# Nanobody variants against a Sulfolobales TusA family sulfurtransferase

The starting design was a 120-residue nanobody (VHH) modelled against a sulfurtransferase TusA family protein from Sulfolobales. Nothing here was measured: the structures and the effects on binding were all predicted.

Target sequence: MPQTFTLDLRGKSCDEFMVEISKVLVAMKPGDVLSLTADSDRILCTHQLLKNAPRYLFKGDVVGDHAEITIRRIR

Starting design: EVQLLESGGGEVQPGGSLRLSCAASGFSFLYYAMSWYRQAPGKQREWVSVIYLAGDTKYAESVKGRFTISRDNAKNTLYLQMSSLRAEDTAVYYCAKLEFDDFEYPPDYWGQGTLVTVKP

The two are predicted to dock like this:
């Protein structure tokens, strides 16, 4: 069964955010999902981190005053 | 409700230029990647270009060097500047909002399209 990891990273800086999600990303297997809550502008940090990492696919949605970010390891 | 409204299509001579616009509403435009697609008569819809949140872009090989995608986040507007137009560029051009931050995955919303005709 694929694992879903969950984080709440609201209030984190871009650098702190990227450190925290990277810890989870290295532990993920293909099919695993990281579901997280963050400040909306962290969608940009996620893009910058993952644009050259094609084994991960992400979507970010603005929901009210925050973002819901989902990162899937696809291979 | 997401809305994407294209404009700027028309007829041009080979070698001509057109600028397409897409007015977006109903979502936080700043935080989504946006693309242009096109569909020529009798052909499948094909990806043309993408612009991501940071302003980084990619282009289909057939349009690279001739087309420029851009966005104005203050006006919630996506643009496609087309130059050196050729007969094979004749198509309906579609504005698209991406769901995933990867142009190879299908968009979740499309505009109605604007027709570009390059005369023979």
């Amino acid at each position: 069964m694929p694992q879903t990891f969950t984080l709440d990273l609201r209030g984190k800086s871009c650098d702190e955010f990227m450190v925290e999600i990277s810890k989870v990303l290295v532990a993920m297997k293909p099919g695993d999902v990281l579901s997280l809550t963050a400040d909306s502008d962290r969608i940009l940090c996620t893009h910058q981190l993952l644009k050259n990492a094609p084994r991960y696919l992400f979507k970010g949605d603005v929901v009210g005053d925050h973002a819901e970010i989902t990162i899937r390891r696809i291979r | 409700e997401v809305q994407l409204l294209e404009s700027g299509g028309g007829e041009v001579q080979p070698g001509g230029s057109l600028r397409l616009s897409c007015a977006a509403s109903g979502f936080s435009f700043l935080y989504y990647a946006m693309s242009w697609y096109r569909q020529a008569p009798g052909k499948q819809r094909e990806w043309v270009s993408v612009i991501y949140l940071a302003g980084d872009t990619k282009y289909a090989e057939s349009v690279k060097g001739r087309f420029t995608i851009s966005r104005d986040n203050a006006k919630n507007t996506l643009y496609l500047q087309m130059s050196s137009l050729r007969a094979e560029d004749t198509a309906v051009y579609y504005c698209a909002k991406l769901e995933f931050d990867d142009f190879e995955y299908p968009p979740d919303y499309w505009g109605q399209g604007t027709l570009v005709t390059v005369k023979p």

Numbering is sequential along each chain and follows no antibody scheme. Residues belong to the binder unless marked as the target's.

The nanobody sat across a helix and an adjacent strand of the target. In CDR1, S28 touched target V62, Y31 lay against target S40, D41, I43 and V62, and Y32 hydrogen-bonded to target D61 and the backbone of target V62. CDR2 faced the helix, with L53 on target I43 and L44, Y52 against target H47, and D56 hydrogen-bonded to that histidine.

CDR3 followed the strand. E99 formed a salt bridge with target K59, F100 rested on target L57 and K59, and D102 and Y105 also met target L57. D101 hydrogen-bonded to target H47 while pairing its backbone with that of target F58.

## 1. S28→A/F100→Y

One would expect the S28→A/F100→Y variant to bind the target more tightly than the starting design. A28 still touched target V62, and Y100 covered target L57 and K59 as phenylalanine had. Alanine may have suited the nonpolar valine better than serine, while tyrosine kept the ring and added a polar tip. The unchanged contacts did not show which mattered. Both substitutions were carried forward as the running best.

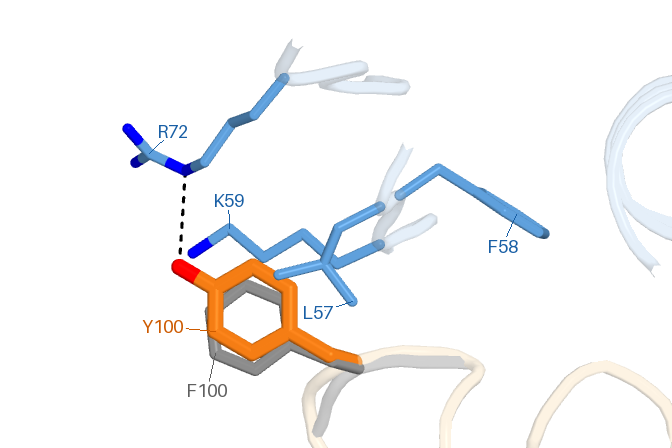
F100→Y beside target L57, F58, K59 and R72, with the old side chain gray, the new one orange and the target's residues blue. In every panel, a dashed line is a polar contact in that particular model; the text follows the consensus of the predictions, so the two can differ.

## 2. A28→S/D101→N

A28→S/D101→N was predicted to be strongly unfavorable for binding. S28 stayed on target V62. N101 kept the backbone pairing with target F58 but lost its hydrogen bond and packing with target H47. D56 also stopped packing against that histidine, although Y32 gained a hydrogen bond to target D61. The neutral amide may have been a poorer partner for histidine than the carboxylate, but the change at position 28 could have contributed.

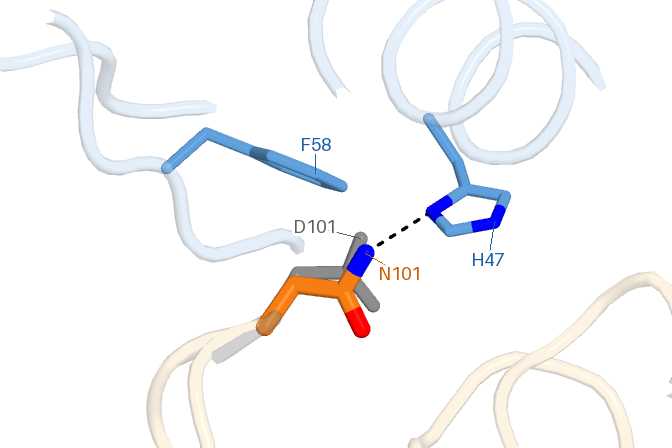
D101→N with target H47 and F58.

## 3. D101→F/D102→N

After D101→F/D102→N, the binder showed a large loss in computed affinity relative to the running best. The variant could not be placed reliably, so its contacts were unknown. Phenylalanine could not supply the hydrogen bond that the D101 side chain had made to target H47, which was one plausible cause. The second substitution removed a charge beside target L57.

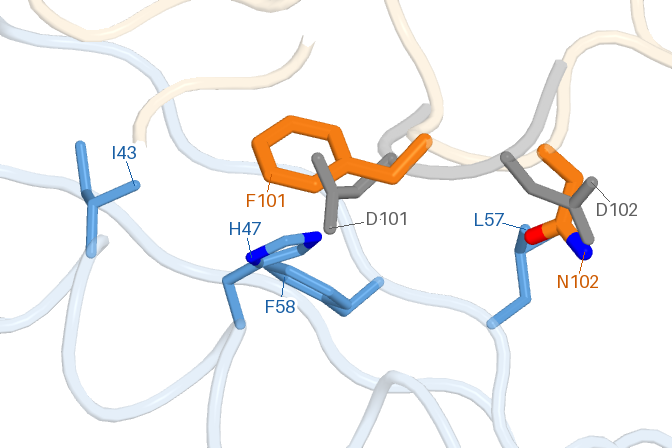
D101→F/D102→N with target I43, H47, L57 and F58.

## 4. Y100→F/D101→N

Y100→F/D101→N appeared highly detrimental to predicted binding. F100 lay on target L57 and K59 as tyrosine had. N101 kept its backbone pairing and added a hydrogen bond to the backbone of target F58, and Y32 gained one to target D61. As in variant 2, however, N101 let go of target H47 and D56 no longer packed there. The repeated pattern pointed toward the missing carboxylate without isolating it.

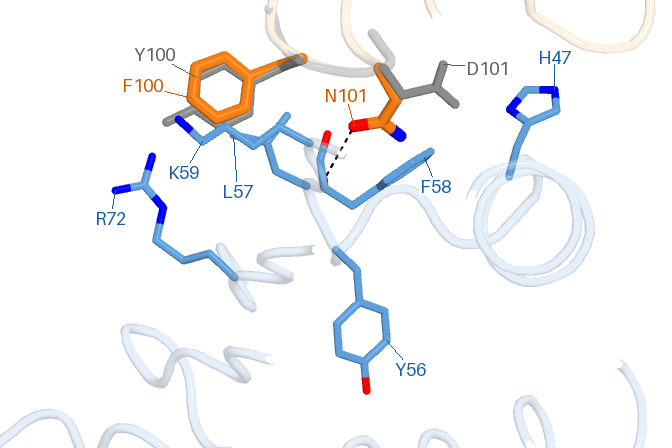
Y100→F/D101→N with target H47, Y56, L57, F58, K59 and R72.

## 5. A28→V/D56→G

Relative to the running best, A28→V/D56→G was predicted to strongly disfavor complex formation. No dependable binding geometry emerged. Glycine removed the side chain that had packed against and hydrogen-bonded to target H47, and probably loosened CDR2. Valine added branched bulk where A28 had met target V62. Either change could have been responsible.

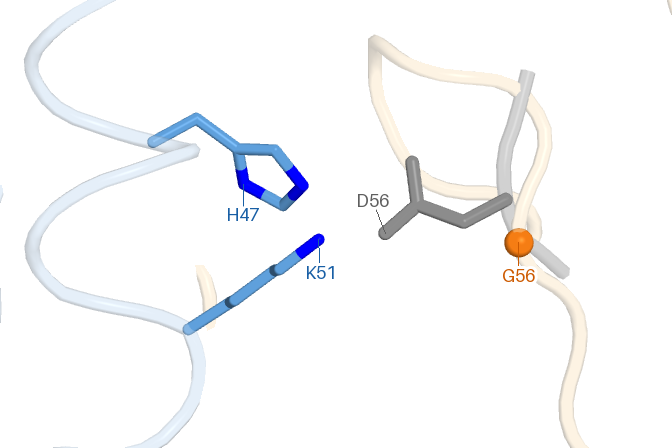
D56→G with target H47 and K51.

## 6. Y100→G

One would expect the Y100→G variant to bind far more weakly than the running best. Y100 had covered target L57 and K59, whereas the glycine variant had no well-defined position on the target. An aromatic ring can bury both a leucine and the hydrocarbon stem of a lysine. Losing that cover, perhaps along with some CDR3 rigidity, was the likely cost.

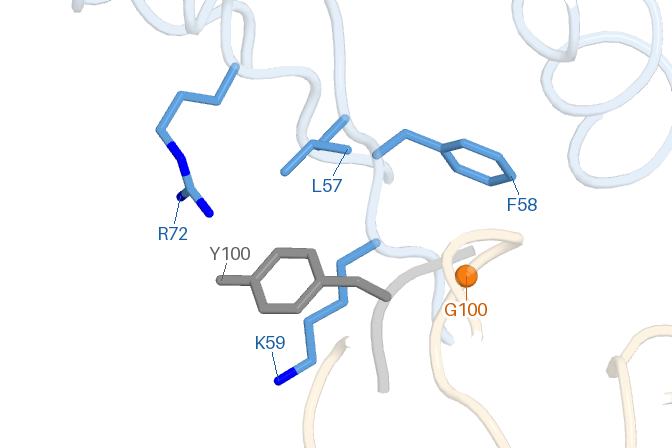
Y100→G with target L57, F58, K59 and R72.

## 7. Y100→W

Y100→W was predicted to be favorable for binding. Tryptophan kept the contacts with target L57 and K59 and also reached target F58. Its larger, fused ring system presumably covered more of the strand than tyrosine could. As the only substitution, it could be credited with the gain, and the running best now carried A28 and W100.

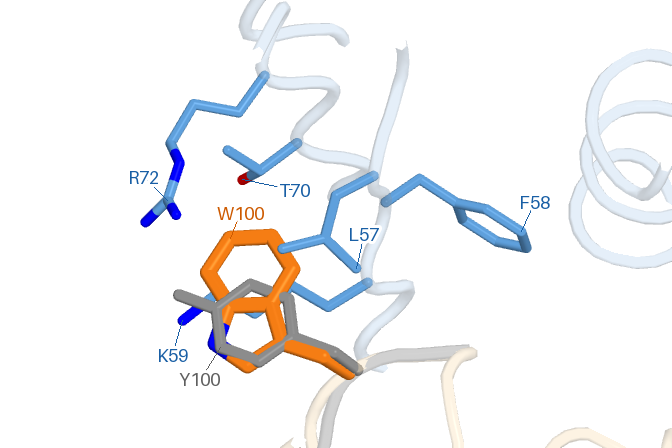
Y100→W with target L57, F58, K59, T70 and R72.

## 8. A28→Y/Y52→S

After A28→Y/Y52→S, predicted affinity fell far below that of the running best. Y28 still met target V62 and S52 still met target H47, but both D56 and D101 lost their hydrogen bonds to the histidine, and D101 ceased to pack against it. New contacts from Y31 to target L44, L53 to target H47 and D101 to target L57 did not compensate. The Y52 ring may have helped organize the histidine site, or the bulky Y28 may have shifted the binder.

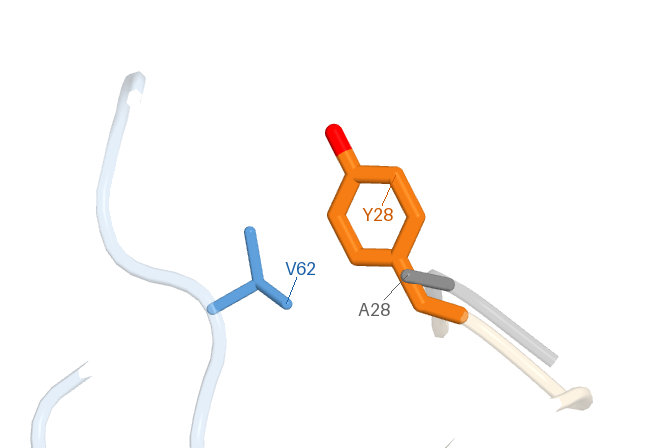
A28→Y beside target V62.

## 9. Y31→F/D101→G

Y31→F/D101→G appeared severely detrimental to modelled binding. The complex was too uncertain for contacts to be read. F31 retained the ring that had lain against target S40, D41, I43 and V62 but lacked the hydroxyl, while G101 had no side chain to offer target H47. The result agreed with earlier losses involving position 101 and left the hydroxyl's value unsettled.

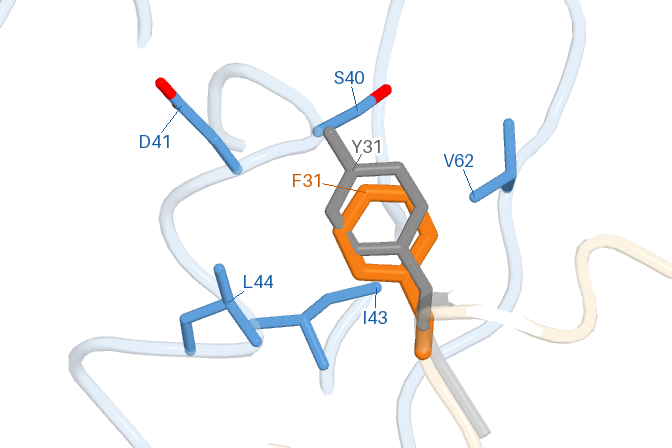
Y31→F with target S40, D41, I43, L44 and V62.

## 10. D102→M

Relative to the running best, D102→M seemed to disfavor complex formation in the prediction, though less severely than the preceding losses. Methionine kept the contact with target L57 and extended to target P54, and Y32 gained a hydrogen bond to the backbone of target G60. These added contacts did not explain the decline.

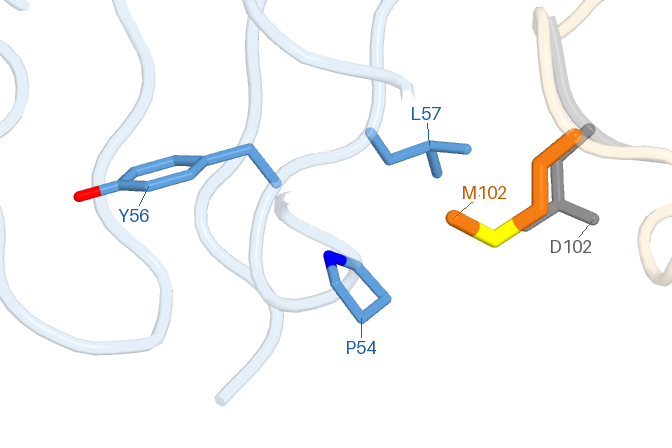
D102→M with target P54, Y56 and L57.

## 11. L98→N/W100→F

The L98→N/W100→F variant would be expected to bind much more weakly than the running best. Neither leucine nor asparagine at position 98 made a lasting contact with the target, so any effect there was probably indirect, perhaps through loop shape. F100 held target L57 and K59 but gave up target F58, consistent with a smaller ring covering less of the strand.

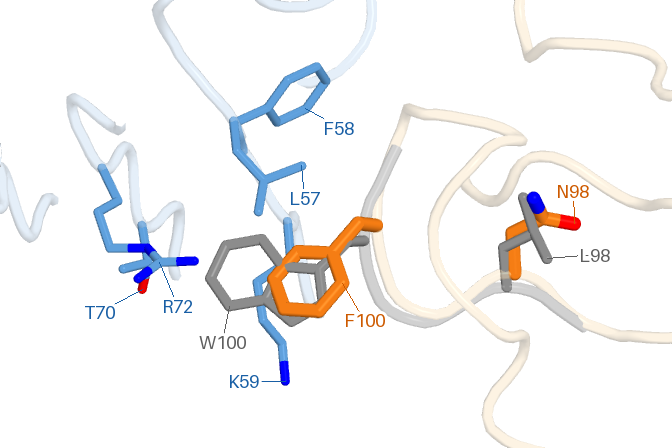
L98→N/W100→F with target L57, F58, K59, T70 and R72.

## 12. D56→K

D56→K was computed to be very unfavorable for binding. Aspartate had hydrogen-bonded to and packed against target H47, whereas lysine found no stable partner. D101 also lost its packing on the histidine. Y31 reached target L44, L53 reached target H47 and Y32 bonded to the backbone of target G60, without offsetting the loss. This single substitution suggested that a short hydrogen-bond acceptor suited the site much better than a long, positive side chain.

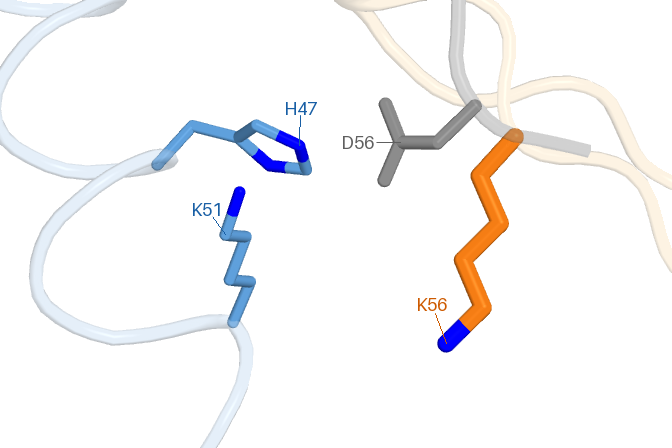
D56→K with target H47 and K51.

## 13. L53→I/D101→Y

After L53→I/D101→Y, the binder showed a steep loss in predicted affinity relative to the running best. I53 kept target I43 and L44 and added target H47. Y101 preserved the packing on target H47 and F58 and the backbone pairing, but not the hydrogen bond to the histidine. Packing apparently could not replace that polar interaction, although the altered branching at position 53 may also have had a cost.

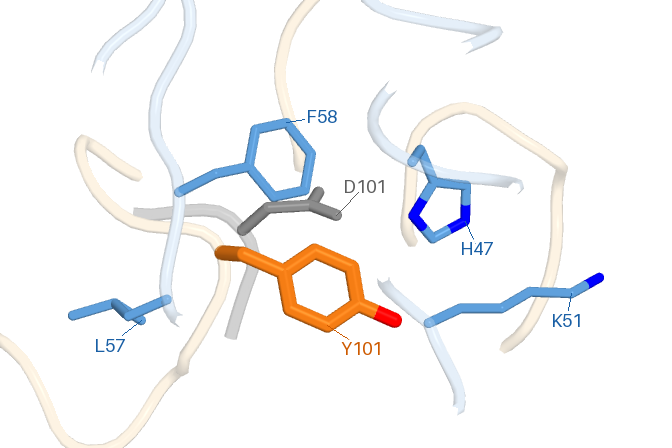
D101→Y with target H47, K51, L57 and F58.

## 14. W100→F

W100→F appeared strongly detrimental to computed binding. Phenylalanine remained on target L57 and K59 but no longer reached target F58. With L98 intact, this variant showed that shrinking the ring was enough for a large predicted loss. Variant 11 therefore said little about L98→N itself.

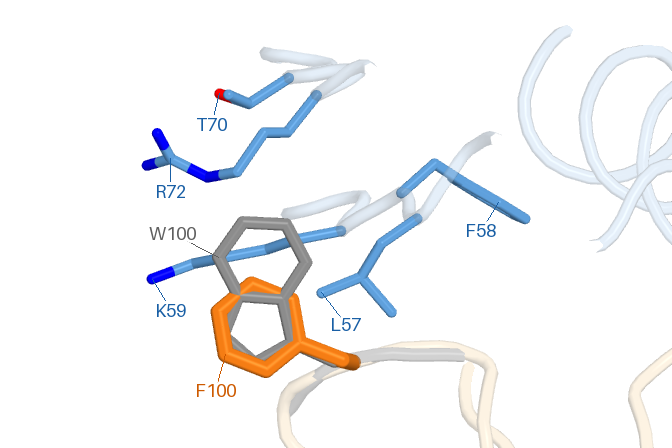
W100→F with target L57, F58, K59, T70 and R72.

## 15. Y52→N/W100→E

Relative to the running best, Y52→N/W100→E was predicted to disfavor complex formation heavily. The variant had no trustworthy docked arrangement. It lacked both the ring that had met target H47 and the one that had covered target L57, F58 and K59. Glutamate might in principle have paired with that lysine, but nothing indicated that charge could make up for the missing aromatic surfaces.

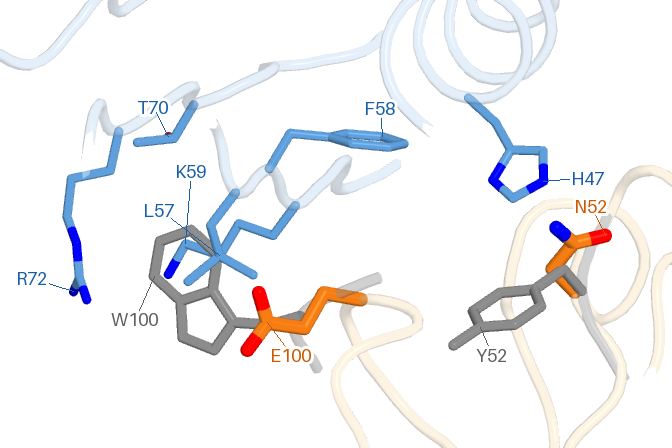
Y52→N/W100→E laid onto the earlier design's pose, with target H47, L57, F58, K59, T70 and R72.

## 16. L30→R/F103→Y

One would expect the L30→R/F103→Y variant to bind more tightly than the running best. L30 had made no persistent contact, while R30 grazed target D41, and Y31 gained a hydrogen bond to that aspartate. Position 103 had no regular target partner with either ring. A positive charge near the acid and the new Y31 bond were plausible benefits, but an indirect contribution from Y103 could not be excluded. Both substitutions joined the running best.

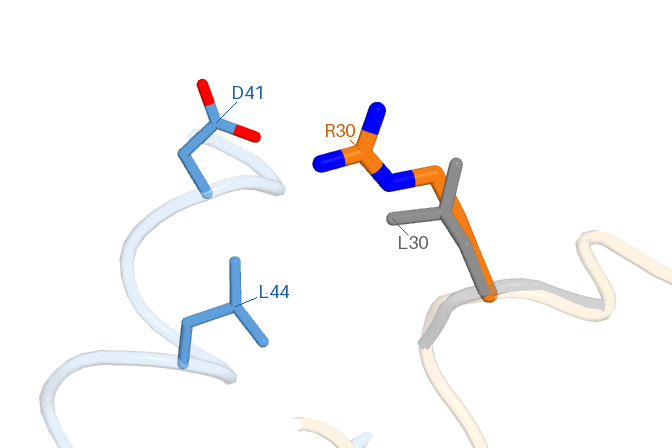
L30→R with target D41 and L44.

## 17. W100→F

W100→F, now made alongside R30 and Y103, was predicted to be highly unfavorable for binding. In this background tryptophan touched target R72 as well as target L57, F58 and K59. Phenylalanine retained only target L57 and K59. The preference for the larger ring thus held in both backgrounds.

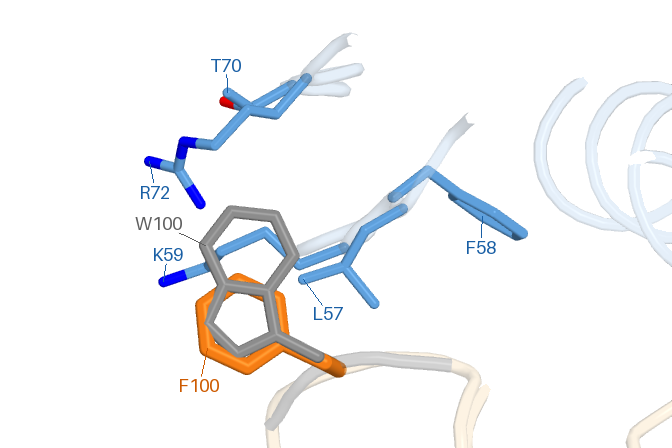
W100→F beside target L57, F58, K59, T70 and R72.

## 18. D101→K

After D101→K, modelled affinity dropped far below that of the running best. Lysine kept the packing and backbone pairing with target F58, touched target L57 and hydrogen-bonded to the backbone of target L50, but it left target H47. Elsewhere, Y32 bonded to target D61 and L53 met target H47. This substitution isolated position 101 and supported the inference that the aspartate's bond to the histidine was worth more than the replacement contacts.

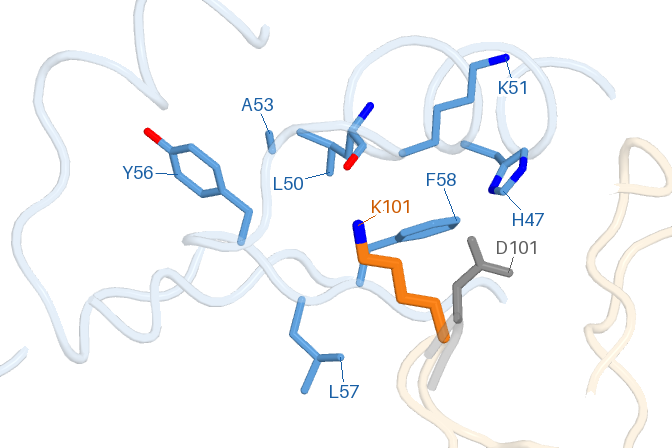
D101→K with target H47, L50, K51, A53, Y56, L57 and F58.

## The final design

The best design overall was variant 16, which carried S28→A/L30→R/F100→W/F103→Y relative to the start. It was predicted to bind far better than the starting design, and its interface was modelled with confidence.

Final sequence: EVQLLESGGGEVQPGGSLRLSCAASGFAFRYYAMSWYRQAPGKQREWVSVIYLAGDTKYAESVKGRFTISRDNAKNTLYLQMSSLRAEDTAVYYCAKLEWDDYEYPPDYWGQGTLVTVKP

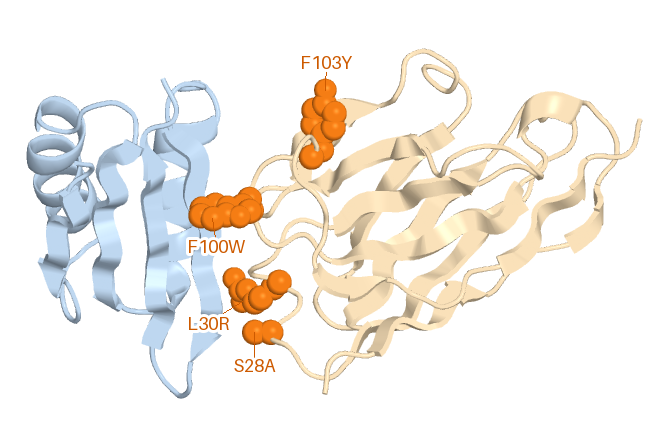
The whole final complex, with the target pale blue, the binder pale orange and the side chains that differ from the start as orange spheres.

## What this target wants from a binder

The predictions favored a broad aromatic side chain at position 100, lying across target L57, F58 and K59 and reaching target R72. Tryptophan outperformed both tyrosine and phenylalanine in direct comparisons.

Around target H47, they favored short, acidic hydrogen-bond acceptors at positions 56 and 101. Every variant that replaced either aspartate fared far worse, even when position 101 kept its backbone pairing with target F58. Y52 flanked the same histidine and seemed worth retaining, although it was only changed alongside other residues.

Toward the edge, the favored design had a small A28 on target V62, Y31 bonded to target D41 with R30 nearby, and a nonpolar L53 on target I43 and L44. Evidence for these residues, and for Y103, came only from paired substitutions. Aspartate was preferred to methionine at position 102. Y32, Y105 and the E99 salt bridge to target K59 remained in the interface but were never varied.

The predictions argued against shrinking the ring at position 100, putting lysine in place of either aspartate at target H47, or trading the hydrogen bonds to that histidine for extra contacts elsewhere.